# An antibody Fv against a DUF7344 domain-containing protein

A leucine on a loop of the target, met by both antibody chains, was the most distinctive residue of this site. The target was a DUF7344 domain-containing protein from unclassified Halobacteriales. All structures and binding outcomes described here were computed, and none was measured.

Target sequence: MPGTEQTPTEAGAQSDRIPDEVVADLLAEDRCRHVLAALYAADGPVTVCDLARAVLAREHGVDPDAVDEAEAAAVRENLFQEHLPRLTPTGLVEYDSLLGSVSVGTDDERVRAAVE

Starting design: VH: DVQLQESGPSLVKPSQTLSLTCSVTGDSIESDPWSWIRKFPGNRLEYMGYVLPDGYIVYNPSLKSRISITRDTSKNQYYLDLNSVTTEDTATYYCANPARGYWGQGTLVTVSA VL: DIVLTQSPATLSVTPGNSVSLSCRASQSVSNYLHWYQQKSHESPRLLIKYTSESMSGIPSRFSGSGSGTDFTLSINSVETEDFGMYFCQQNYGLPGTFGGGTKLEIK

The predicted pose of the binder on its target:
């Protein structure tokens, strides 16, 4: 059951806006999970630089302050080239190019449950 | 007051590289994303790319094979290079900080043999 | 790319009357839709950001509304200095894109 409402609210209706198979494909990729986890843990928008550090920290199991900056820069490039383009069309993640920041878009309980 | 000023050649020959400088006073180019935007004859605007506060560059995918944006924080300037230009690259080129609503006056670059 | 379609292409109005300019996105841009004014020989001027947030110094007769795919710039009681081009711009997708513009002209 999918997605964002454009009509009067359907009481208990169906529709998840994001198909189950799209959610499954995104969650199959470790870095996508770490992006989503980092954003759900944040209290609002996060710069792409800080998001890259948070993702790398989760991948290595360390504090964000302890990550290698060159590796974080590589993660930042990978986020822009691969993961943000996959995540933003789904509405799960929003990128604001005016500020260079990333935030949670649609809060999907299947996704939140999987990454928390 | 924040001021942005584009500078560079007004005429470029086909197949050459178009090179422009944006000089910024009154604000740091490390404060926000700073952009290059162009306006073609006929009022069509195209977002070309921008530099993030930490120096990472984001390009319009349609230009990615020919565009380069760089910066020099010590001069508070950022730059546009557009390679292999054709007459279709004739446009007014703007530097801008869209989040703050700051725009340069624009510089017309004509690509002509 | 996300296509922004502005209508009408030209809008003729007598000063004092109110107008609405439409911008329709080919897919949702959330609230990441901004409005610019550009008069002849001037740079674009940001009027409204994030659908409805007026920039400092913009007259209160300008307002923005909408969401998702359908957006409107309203100008109440058009004044002679308001004539010129109006562009919408989205920064939700990559790349950000502009609409084709609406020319506001005196009737």
């Amino acid at each position: 059951m999918p997605g964002t409402e454009q009509t009067p609210t359907e009481a208990g209706a169906q529709s998840d806006r994001i198909p189950d198979e799209v959610v499954a494909d995104l969650l199959a990729e470790d870095r996508c999970r770490h992006v989503l986890a980092a954003l759900y843990a944040a209290d609002g928008p996060v710069t792409v630089c800080d998001l890259a550090r948070a993702v790398l920290a989760r991948e290595h199991g360390v504090d964000p302050d302890a990550v290698d900056e060159a590796e974080a820069a590589a993660v930042r490039e990978n986020l822009f080239q691969e993961h943000l383009p996959r995540l933003t069309p789904t509405g799960l993640v929003e990128y604001d190019s005016l500020l260079g920041s990333v935030s949670v878009g649609t809060d999907d309980e299947r996704v939140r449950a999987a990454v928390e | 007051d924040v001021q942005l000023q584009e500078s560079g050649p007004s005429l470029v020959k086909p197949s050459q590289t178009l090179s422009l400088t944006c000089s910024v006073t009154g604000d740091s180019i490390e404060s926000d994303p700073w952009s290059w935007i162009r306006k073609f004859p006929g009022n069509r605007l195209e977002y070309m790319g921008y530099v993030l506060p930490d120096g990472y560059i984001v390009y319009n995918p349609s230009l990615k094979s020919r565009i380069s944006i760089t910066r020099d924080t010590s001069k508070n300037q950022y730059y546009l290079d557009l390679n292999s230009v054709t007459t279709e690259d004739t446009a007014t080129y703007y530097c801008a900080n869209p989040a703050r609503g700051y725009w340069g006056q624009g510089t017309l670059v004509t690509v002509s043999a | 790319d996300i296509v922004l379609t502005q209508s009408p292409a030209t809008l003729s109005v007598t000063p004092g009357n109110s107008v609405s300019l439409s911008c329709r996105a080919s897919q949702s841009v959330s609230n990441y839709l901004h409005w610019y004014q550009q008069k002849s020989h001037e740079s674009p001027r940001l009027l409204i950001k994030y659908t409805s947030e007026s920039m400092s110094g913009i007259p209160s007769r300008f307002s923005g509304s909408g969401s998702g795919t359908d957006f409107t710039l309203s100008i109440n009681s058009v004044e002679t200095e308001d004539f010129g081009m109006y562009f919408c711009q989205q920064n939700y997708g990559l790349p950000g894109t502009f609409g084709g513009g609406t020319k506001l002209e005196i009737k």

Numbering runs sequentially along each chain, without an antibody scheme. Binder residues carry VH or VL, and unprefixed residues belong to the target.

The leucine, Leu98, initially lay against VH Pro33, VH Ala99 and VL His34. Just before it, a strand offered acidic Glu94 and Asp96 to polar VL side chains, while a helix presented Arg76, Glu77 and Phe80 to CDR-H2. A script chose the substitutions, making each variant from the best design so far, here called the working design.

## Variant 1

VH P33A + VL Y50G + VL N91S ranked far worse than the starting design. VH Pro33 had rested on Leu98 and Leu99, VL Tyr50 had hydrogen-bonded to Asp96, and VL Asn91 to Asp96 and Ser97. Shrinking all three may have left the target loop poorly supported, but no reliable pose emerged to show it.

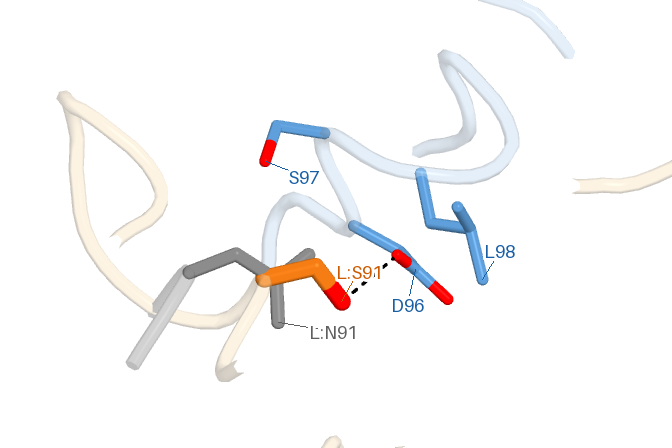
VL N91S beside target Asp96, Ser97 and Leu98, with the old side chain gray, the new one orange and target residues blue. Dashes in these pictures mark polar contacts in a single prediction; the description keeps to bonds found in a majority of the models.

## Variant 2

With VL S30R + VL Y32K + VL H34I, computed binding went down sharply. In CDR-L1, VL Ser30 and VL Tyr32 had hydrogen-bonded to Glu94, and VL His34 had touched Leu98. Positive charges might seem suited to an acidic strand, yet the binder could not be placed with confidence. Flexible cations may have been poor replacements for well-positioned hydroxyls.

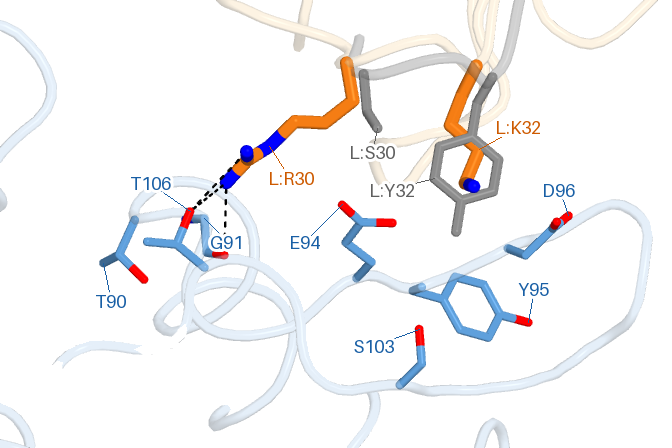
VL Y32K + VL S30R near target Glu94, Asp96 and Ser103.

## Variant 3

The modelled interface deteriorated badly under VH Y50D + VH D54N + VL Y32Q. These removed the VH hydroxyl bonded to Tyr95, the charge paired with Arg76, and the VL ring lying over Glu94 and Asp96. The resulting pose was uncertain, and the losses could not be separated.

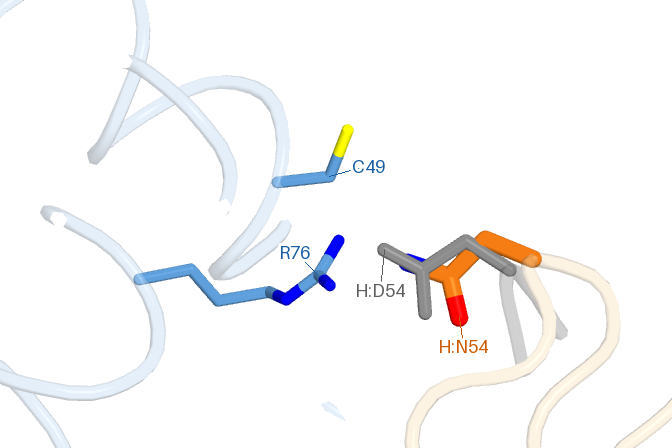
VH D54N, laid onto the earlier pose, with target Cys49 and Arg76.

## Variant 4

VH Y56R + VH V58W + VL Y92N was far inferior by the score. VH Tyr56 had covered Arg76, Glu77 and Phe80, VH Val58 had touched Phe80, and VL Tyr92 had bonded to the Thr88 backbone. Repulsion from Arg76 or crowding at Phe80 was plausible, though there was no dependable structure to check.

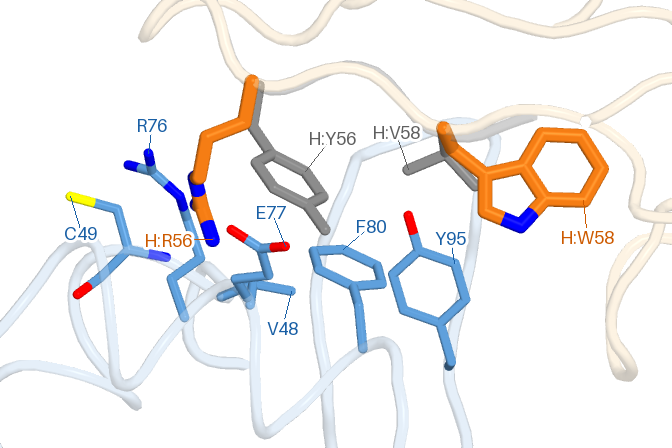
VH Y56R + VH V58W, overlaid on the earlier pose, near target Arg76, Glu77 and Phe80.

## Variant 5

Computed binding fell steeply for VH Y50E + VH D54P + VL Y32L. The original side chains had made polar contacts with Tyr95, Arg76 and Glu94, respectively. Proline cannot form a salt bridge, nor leucine a side-chain hydrogen bond, which may explain why no convincing arrangement was found.

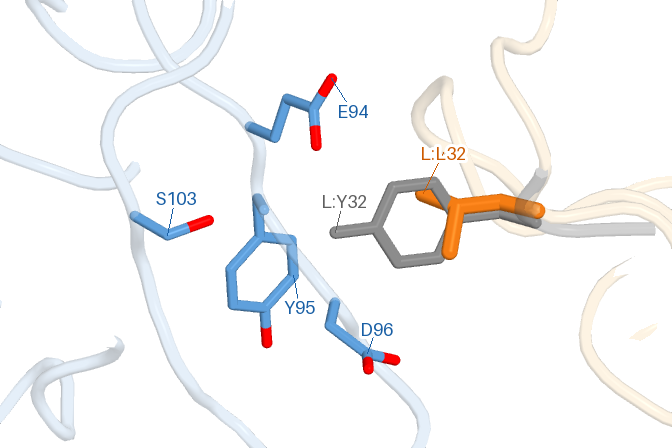
VL Y32L, placed on the earlier pose, beside target Glu94 and Asp96.

## Variant 6

VH D54N + VH Y56K + VL N91F ranked much worse. CDR-H2 lost an acid and gained a base opposite Arg76, presumably an electrostatic mismatch. In CDR-L3, a nonpolar ring replaced the amide bonded to Asp96 and Ser97. The new contacts could not be assigned reliably.

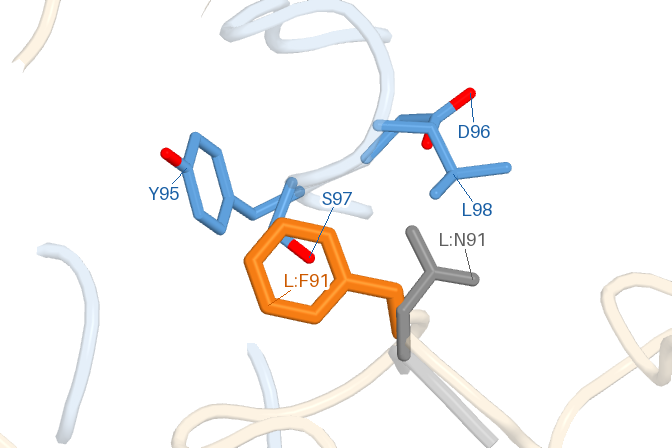
VL N91F, superimposed on the earlier pose, with target Asp96, Ser97 and Leu98.

## Variant 7

After VH Y50F + VH P98L + VL Y50Q, the modelled interface deteriorated greatly. VH Tyr50 lost the hydroxyl available to Tyr95, and VL Tyr50 the ring lying against Asp96, whereas VH Pro98 had only grazed target Leu98. The tyrosines seemed the likelier cause, but the docking was too uncertain to tell.

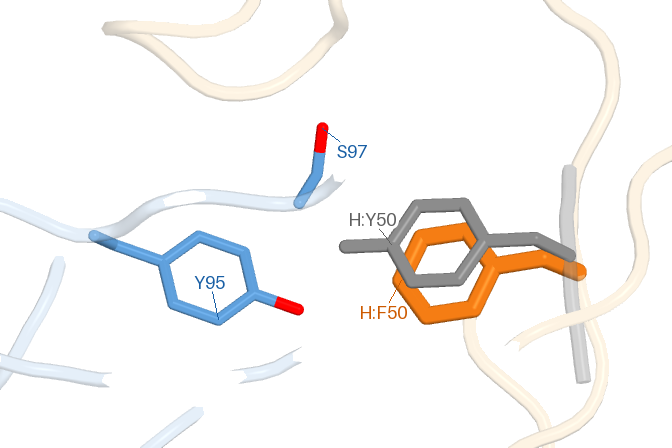
VH Y50F, laid onto the earlier pose, near target Tyr95 and Ser97.

## Variant 8

VH D54Y + VL S30F + VL Y92F proved markedly inferior by the score. Each removed a polar partner, for Arg76, Glu94 and the Thr88 backbone in turn. Extra aromatic surface apparently did not compensate, and no trustworthy pose resulted. The starting sequence remained the working design.

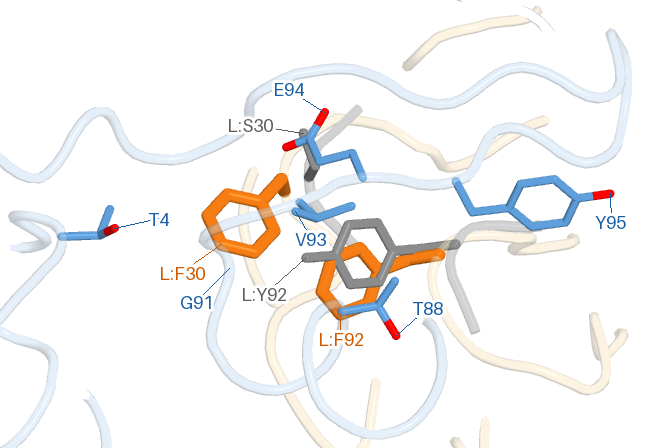
VL Y92F + VL S30F, overlaid on the earlier pose, with target Thr88 and Glu94.

## Variant 9

VH V58I + VL T51V + VL N91S ranked better and became the working design. VH Ile58 stayed against Phe80, and VL position 51 still made no steady contact. VL Ser91 kept the hydrogen bond to Asp96, now bonded to Ser97 through its own backbone, and packed against Ser97 and Leu98. VL Tyr32 gained a bond to Ser103, while VH Pro33 lost Leu98.

The shorter serine may have let the two backbones approach. It was never tested alone, however, and had not rescued variant 1.

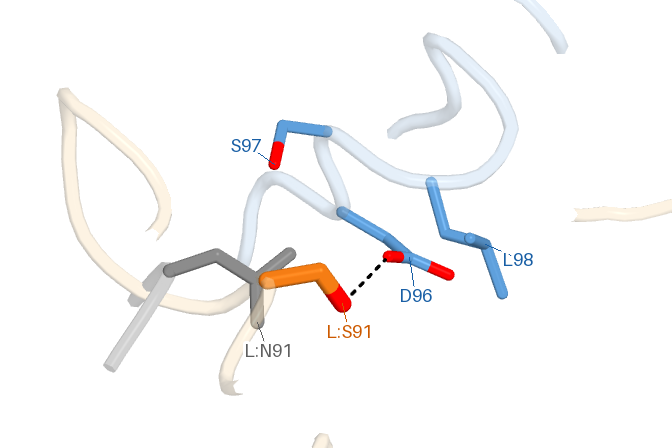
VL N91S with target Asp96, Ser97 and Leu98.

## Variant 10

Computed binding dropped heavily with VH A99P + VL M55L + VL Y92R. VH Pro99 reached Leu99 as well as Leu98, VL Arg92 turned packing on Glu94 into a salt bridge, and VL Leu55 made no steady contact. New bonds to Ser97 appeared, but VH Leu52 left Phe80, VL Ser30 released Glu94, and VH Tyr50 stopped packing against Ser97. The gains may have cost the wider fit, although the contacts did not clearly explain so large a drop.

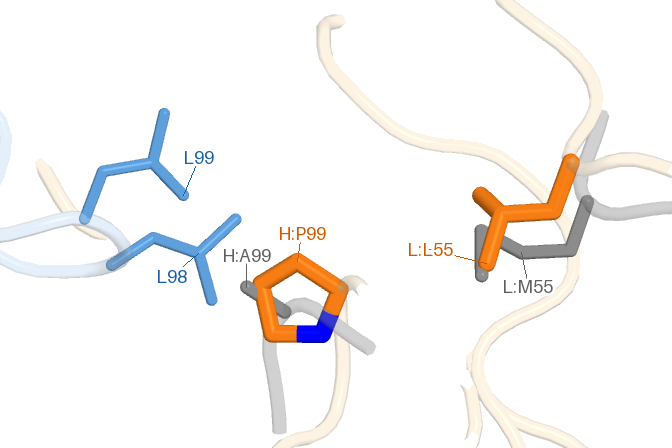
VH A99P + VL M55L with target Leu98 and Leu99.

## Variant 11

VH Y50W + VH L52N + VH A99G made the modelled interface deteriorate severely. VH Trp50 still touched Ser97 but lacked the tyrosine's bond to Tyr95. VH Asn52 gave up Phe80 and only brushed Gly100, VH Gly99 scarcely reached the loop leucines, and VL Tyr32 lost Ser103. Thinner hydrophobic packing and missing hydrogen bonds probably both contributed.

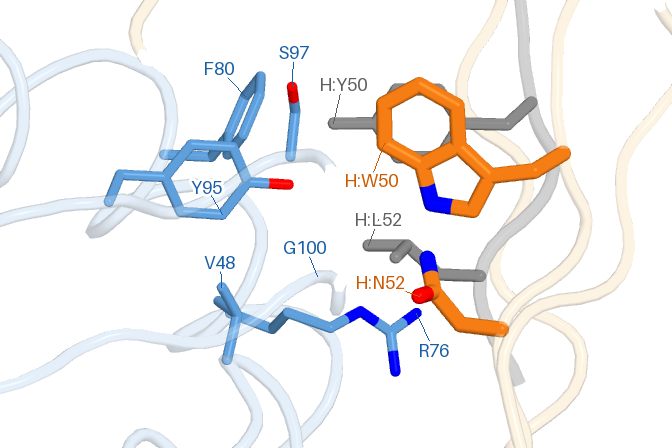
VH Y50W + VH L52N near target Phe80, Tyr95, Ser97 and Gly100.

## Variant 12

With VH P33V + VH P98L + VL P95I, computed binding went up, and all three were carried forward. Their own contacts hardly changed: VH Val33 lay against Leu99, VH Leu98 grazed target Leu98, and VL Ile95 had no steady partner. The neighbouring VL Leu94, however, now reached Phe80. Replacing prolines may have allowed the loops to settle differently.

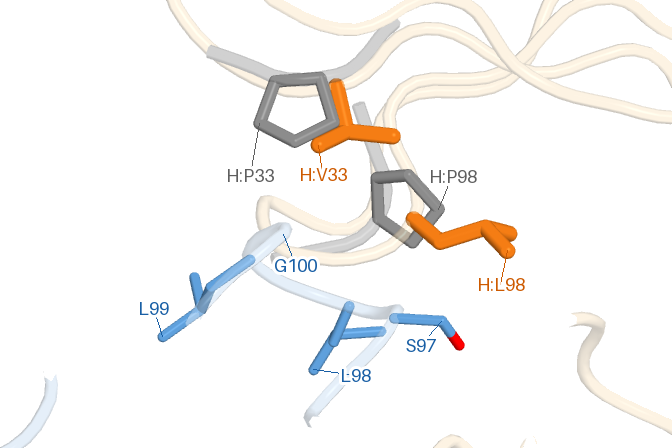
VH P33V + VH P98L beside target Leu98 and Leu99.

## Variant 13

VH Y56V + VL Y32N + VL S91H was inferior by the score. VH Val56 kept Arg76 and Phe80 but lost Glu77. VL Asn32 bonded to Asp96, giving up the tyrosine's packing and its bonds to Glu94 and Ser103. VL His91 retained Ser97 and traded Asp96 for the Leu98 backbone. Elsewhere VL Leu94 gained Pro85 and VL His34 lost Leu98. The missing tyrosine rings may have outweighed the additions.

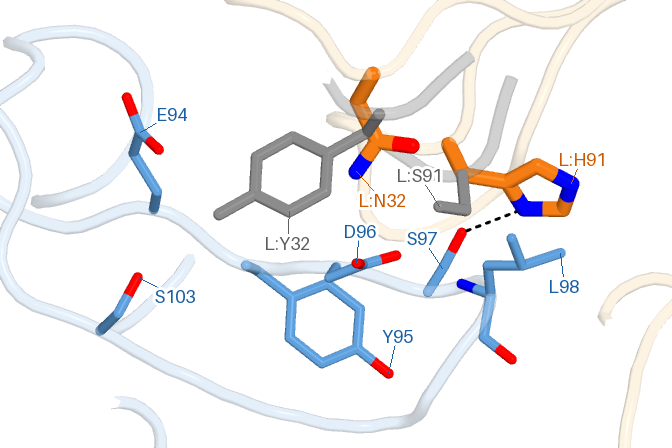
VL S91H + VL Y32N with target Glu94, Asp96, Ser97 and Leu98.

## Variant 14

The modelled interface improved with VH D32H + VH R100N + VL N31K, giving a new working design. None of these positions touched the target steadily, before or after. VL Tyr92 gained packing on Thr88 and a bond to the Val93 backbone, while VL Tyr32 lost Ser103. An indirect effect on loop shape or electrostatics was possible, but the contacts did not establish a cause.

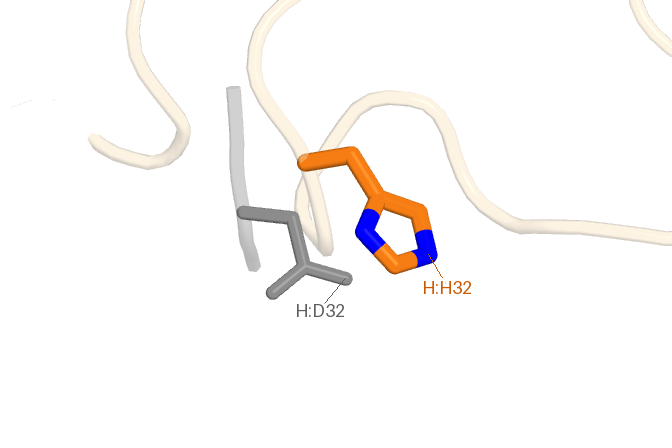
VH D32H, with no target residue close enough to be drawn.

## Variant 15

VL S91K + VL Y92H + VL L94W ranked far worse. VL Lys91 held Ser97 but lost the bond to Asp96, despite its complementary charge. VL His92 bonded to the backbone of Tyr95 instead of Thr88 and Val93. VL Trp94 added Leu84 to the leucine's contacts, while VH Val33 lost a contact with Leu98 present in the working design. Greater bulk in CDR-L3 may have disturbed its polar fit.

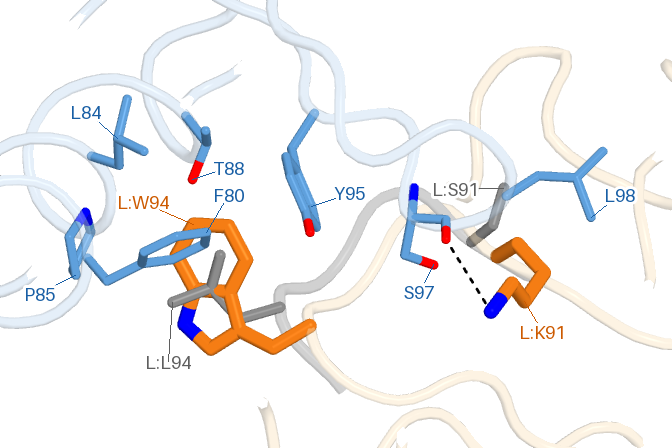
VL S91K + VL L94W near target Phe80, Leu84, Pro85 and Ser97.

## Variant 16

For VL H34W + VL S91Y + VL L94S, computed binding went down a long way. Larger rings replaced two residues touching Leu98, and serine replaced the leucine that had covered Phe80, Pro85 and Tyr95. Crowding in one place and a gap in the other seemed likely, though the complex could not be modelled confidently.

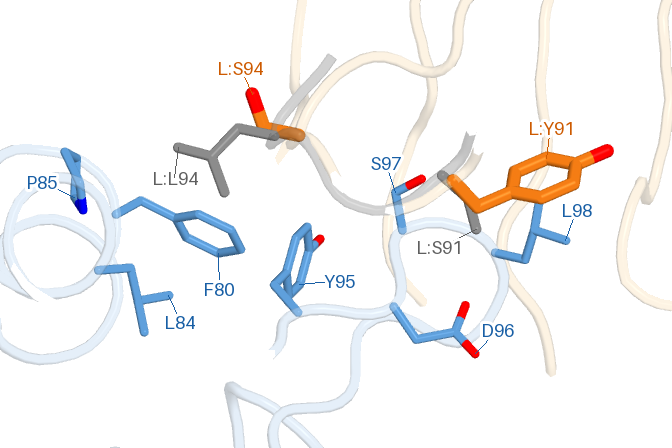
VL S91Y + VL L94S with target Phe80, Pro85, Asp96 and Leu98.

## Variant 17

VH L52R + VL Y92K + VL G93S came out greatly inferior by the score. VH Arg52 kept Phe80 and added Val48, Tyr95 and Gly100, and the VL Ser93 backbone bonded to Ser97. VL Lys92 kept only the Thr88 backbone bond, and VH Val33 lost Leu98. Perhaps the missing tyrosine packing, or the cost of partly burying charges, outweighed the new contacts.

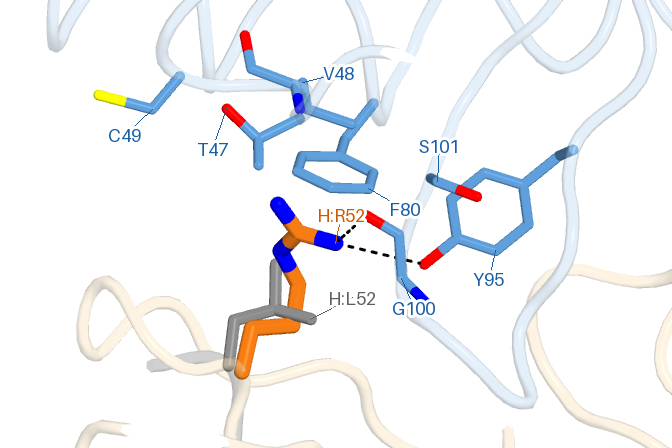
VH L52R near target Val48, Phe80, Tyr95 and Gly100.

## Variant 18

The modelled interface deteriorated with VH D54N + VH L98D + VL L94V. VH Asn54 retained Cys49 but lost Arg76, including the salt bridge. The shorter VL Val94 reached Phe80 but no longer Pro85 or Tyr95. VH Asp98 packed against target Leu98, setting a charge beside a nonpolar side chain. Any of these could have contributed.

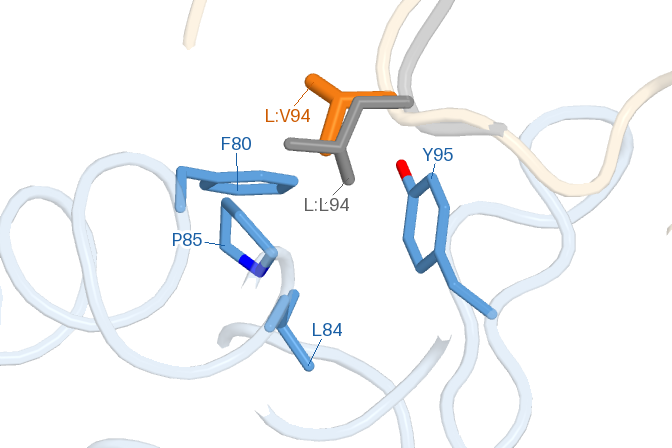
VL L94V with target Phe80, Pro85 and Tyr95.

## The final design and what the target wants

Variant 14 was the best overall, ranking far better than the start with a confidently predicted interface. It carried VH D32H + P33V + V58I + P98L + R100N and VL N31K + T51V + N91S + P95I.

Final design: VH: DVQLQESGPSLVKPSQTLSLTCSVTGDSIESHVWSWIRKFPGNRLEYMGYVLPDGYIIYNPSLKSRISITRDTSKNQYYLDLNSVTTEDTATYYCANLANGYWGQGTLVTVSA VL: DIVLTQSPATLSVTPGNSVSLSCRASQSVSKYLHWYQQKSHESPRLLIKYVSESMSGIPSRFSGSGSGTDFTLSINSVETEDFGMYFCQQSYGLIGTFGGGTKLEIK

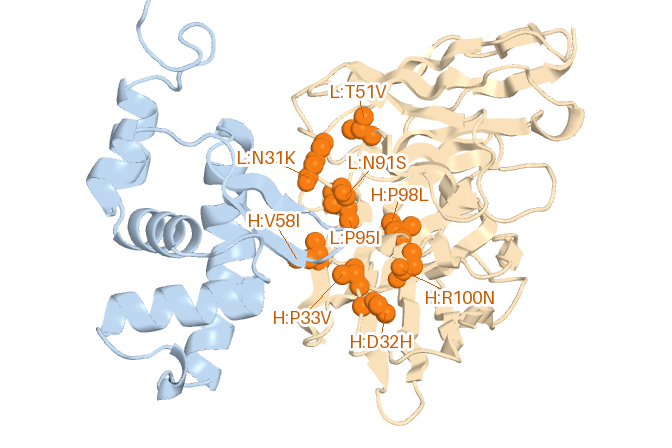
The whole final complex, with the target pale blue, the binder pale orange and side chains that differ from the start as orange spheres.

Because substitutions always came in groups, preferences at single positions remained inferences. Around Ser97, Leu98 and Leu99, the predictions favored compact side chains at VH Val33, VH Ala99 and VL Ser91, alongside VL His34, with room for backbone pairing to Ser97. Along the strand they favored hydroxyls and aromatic packing: VL Ser30 and VL Tyr32 at Glu94, VH Tyr50 at Tyr95, VL Tyr50 at Asp96, and VL Tyr92 at Val93 and nearby Thr88. On the helical face they favored an acid, VH Asp54, opposite Arg76, and hydrophobic cover for Phe80 from VH Leu52, VH Tyr56, VH Ile58 and VL Leu94.

The predictions disfavored combinations that replaced the contacting tyrosines, neutralized VH Asp54, put bulk at VL position 91, or swapped established contacts for long cations. They favored modest changes in and around the contacting loops that left those anchors in place.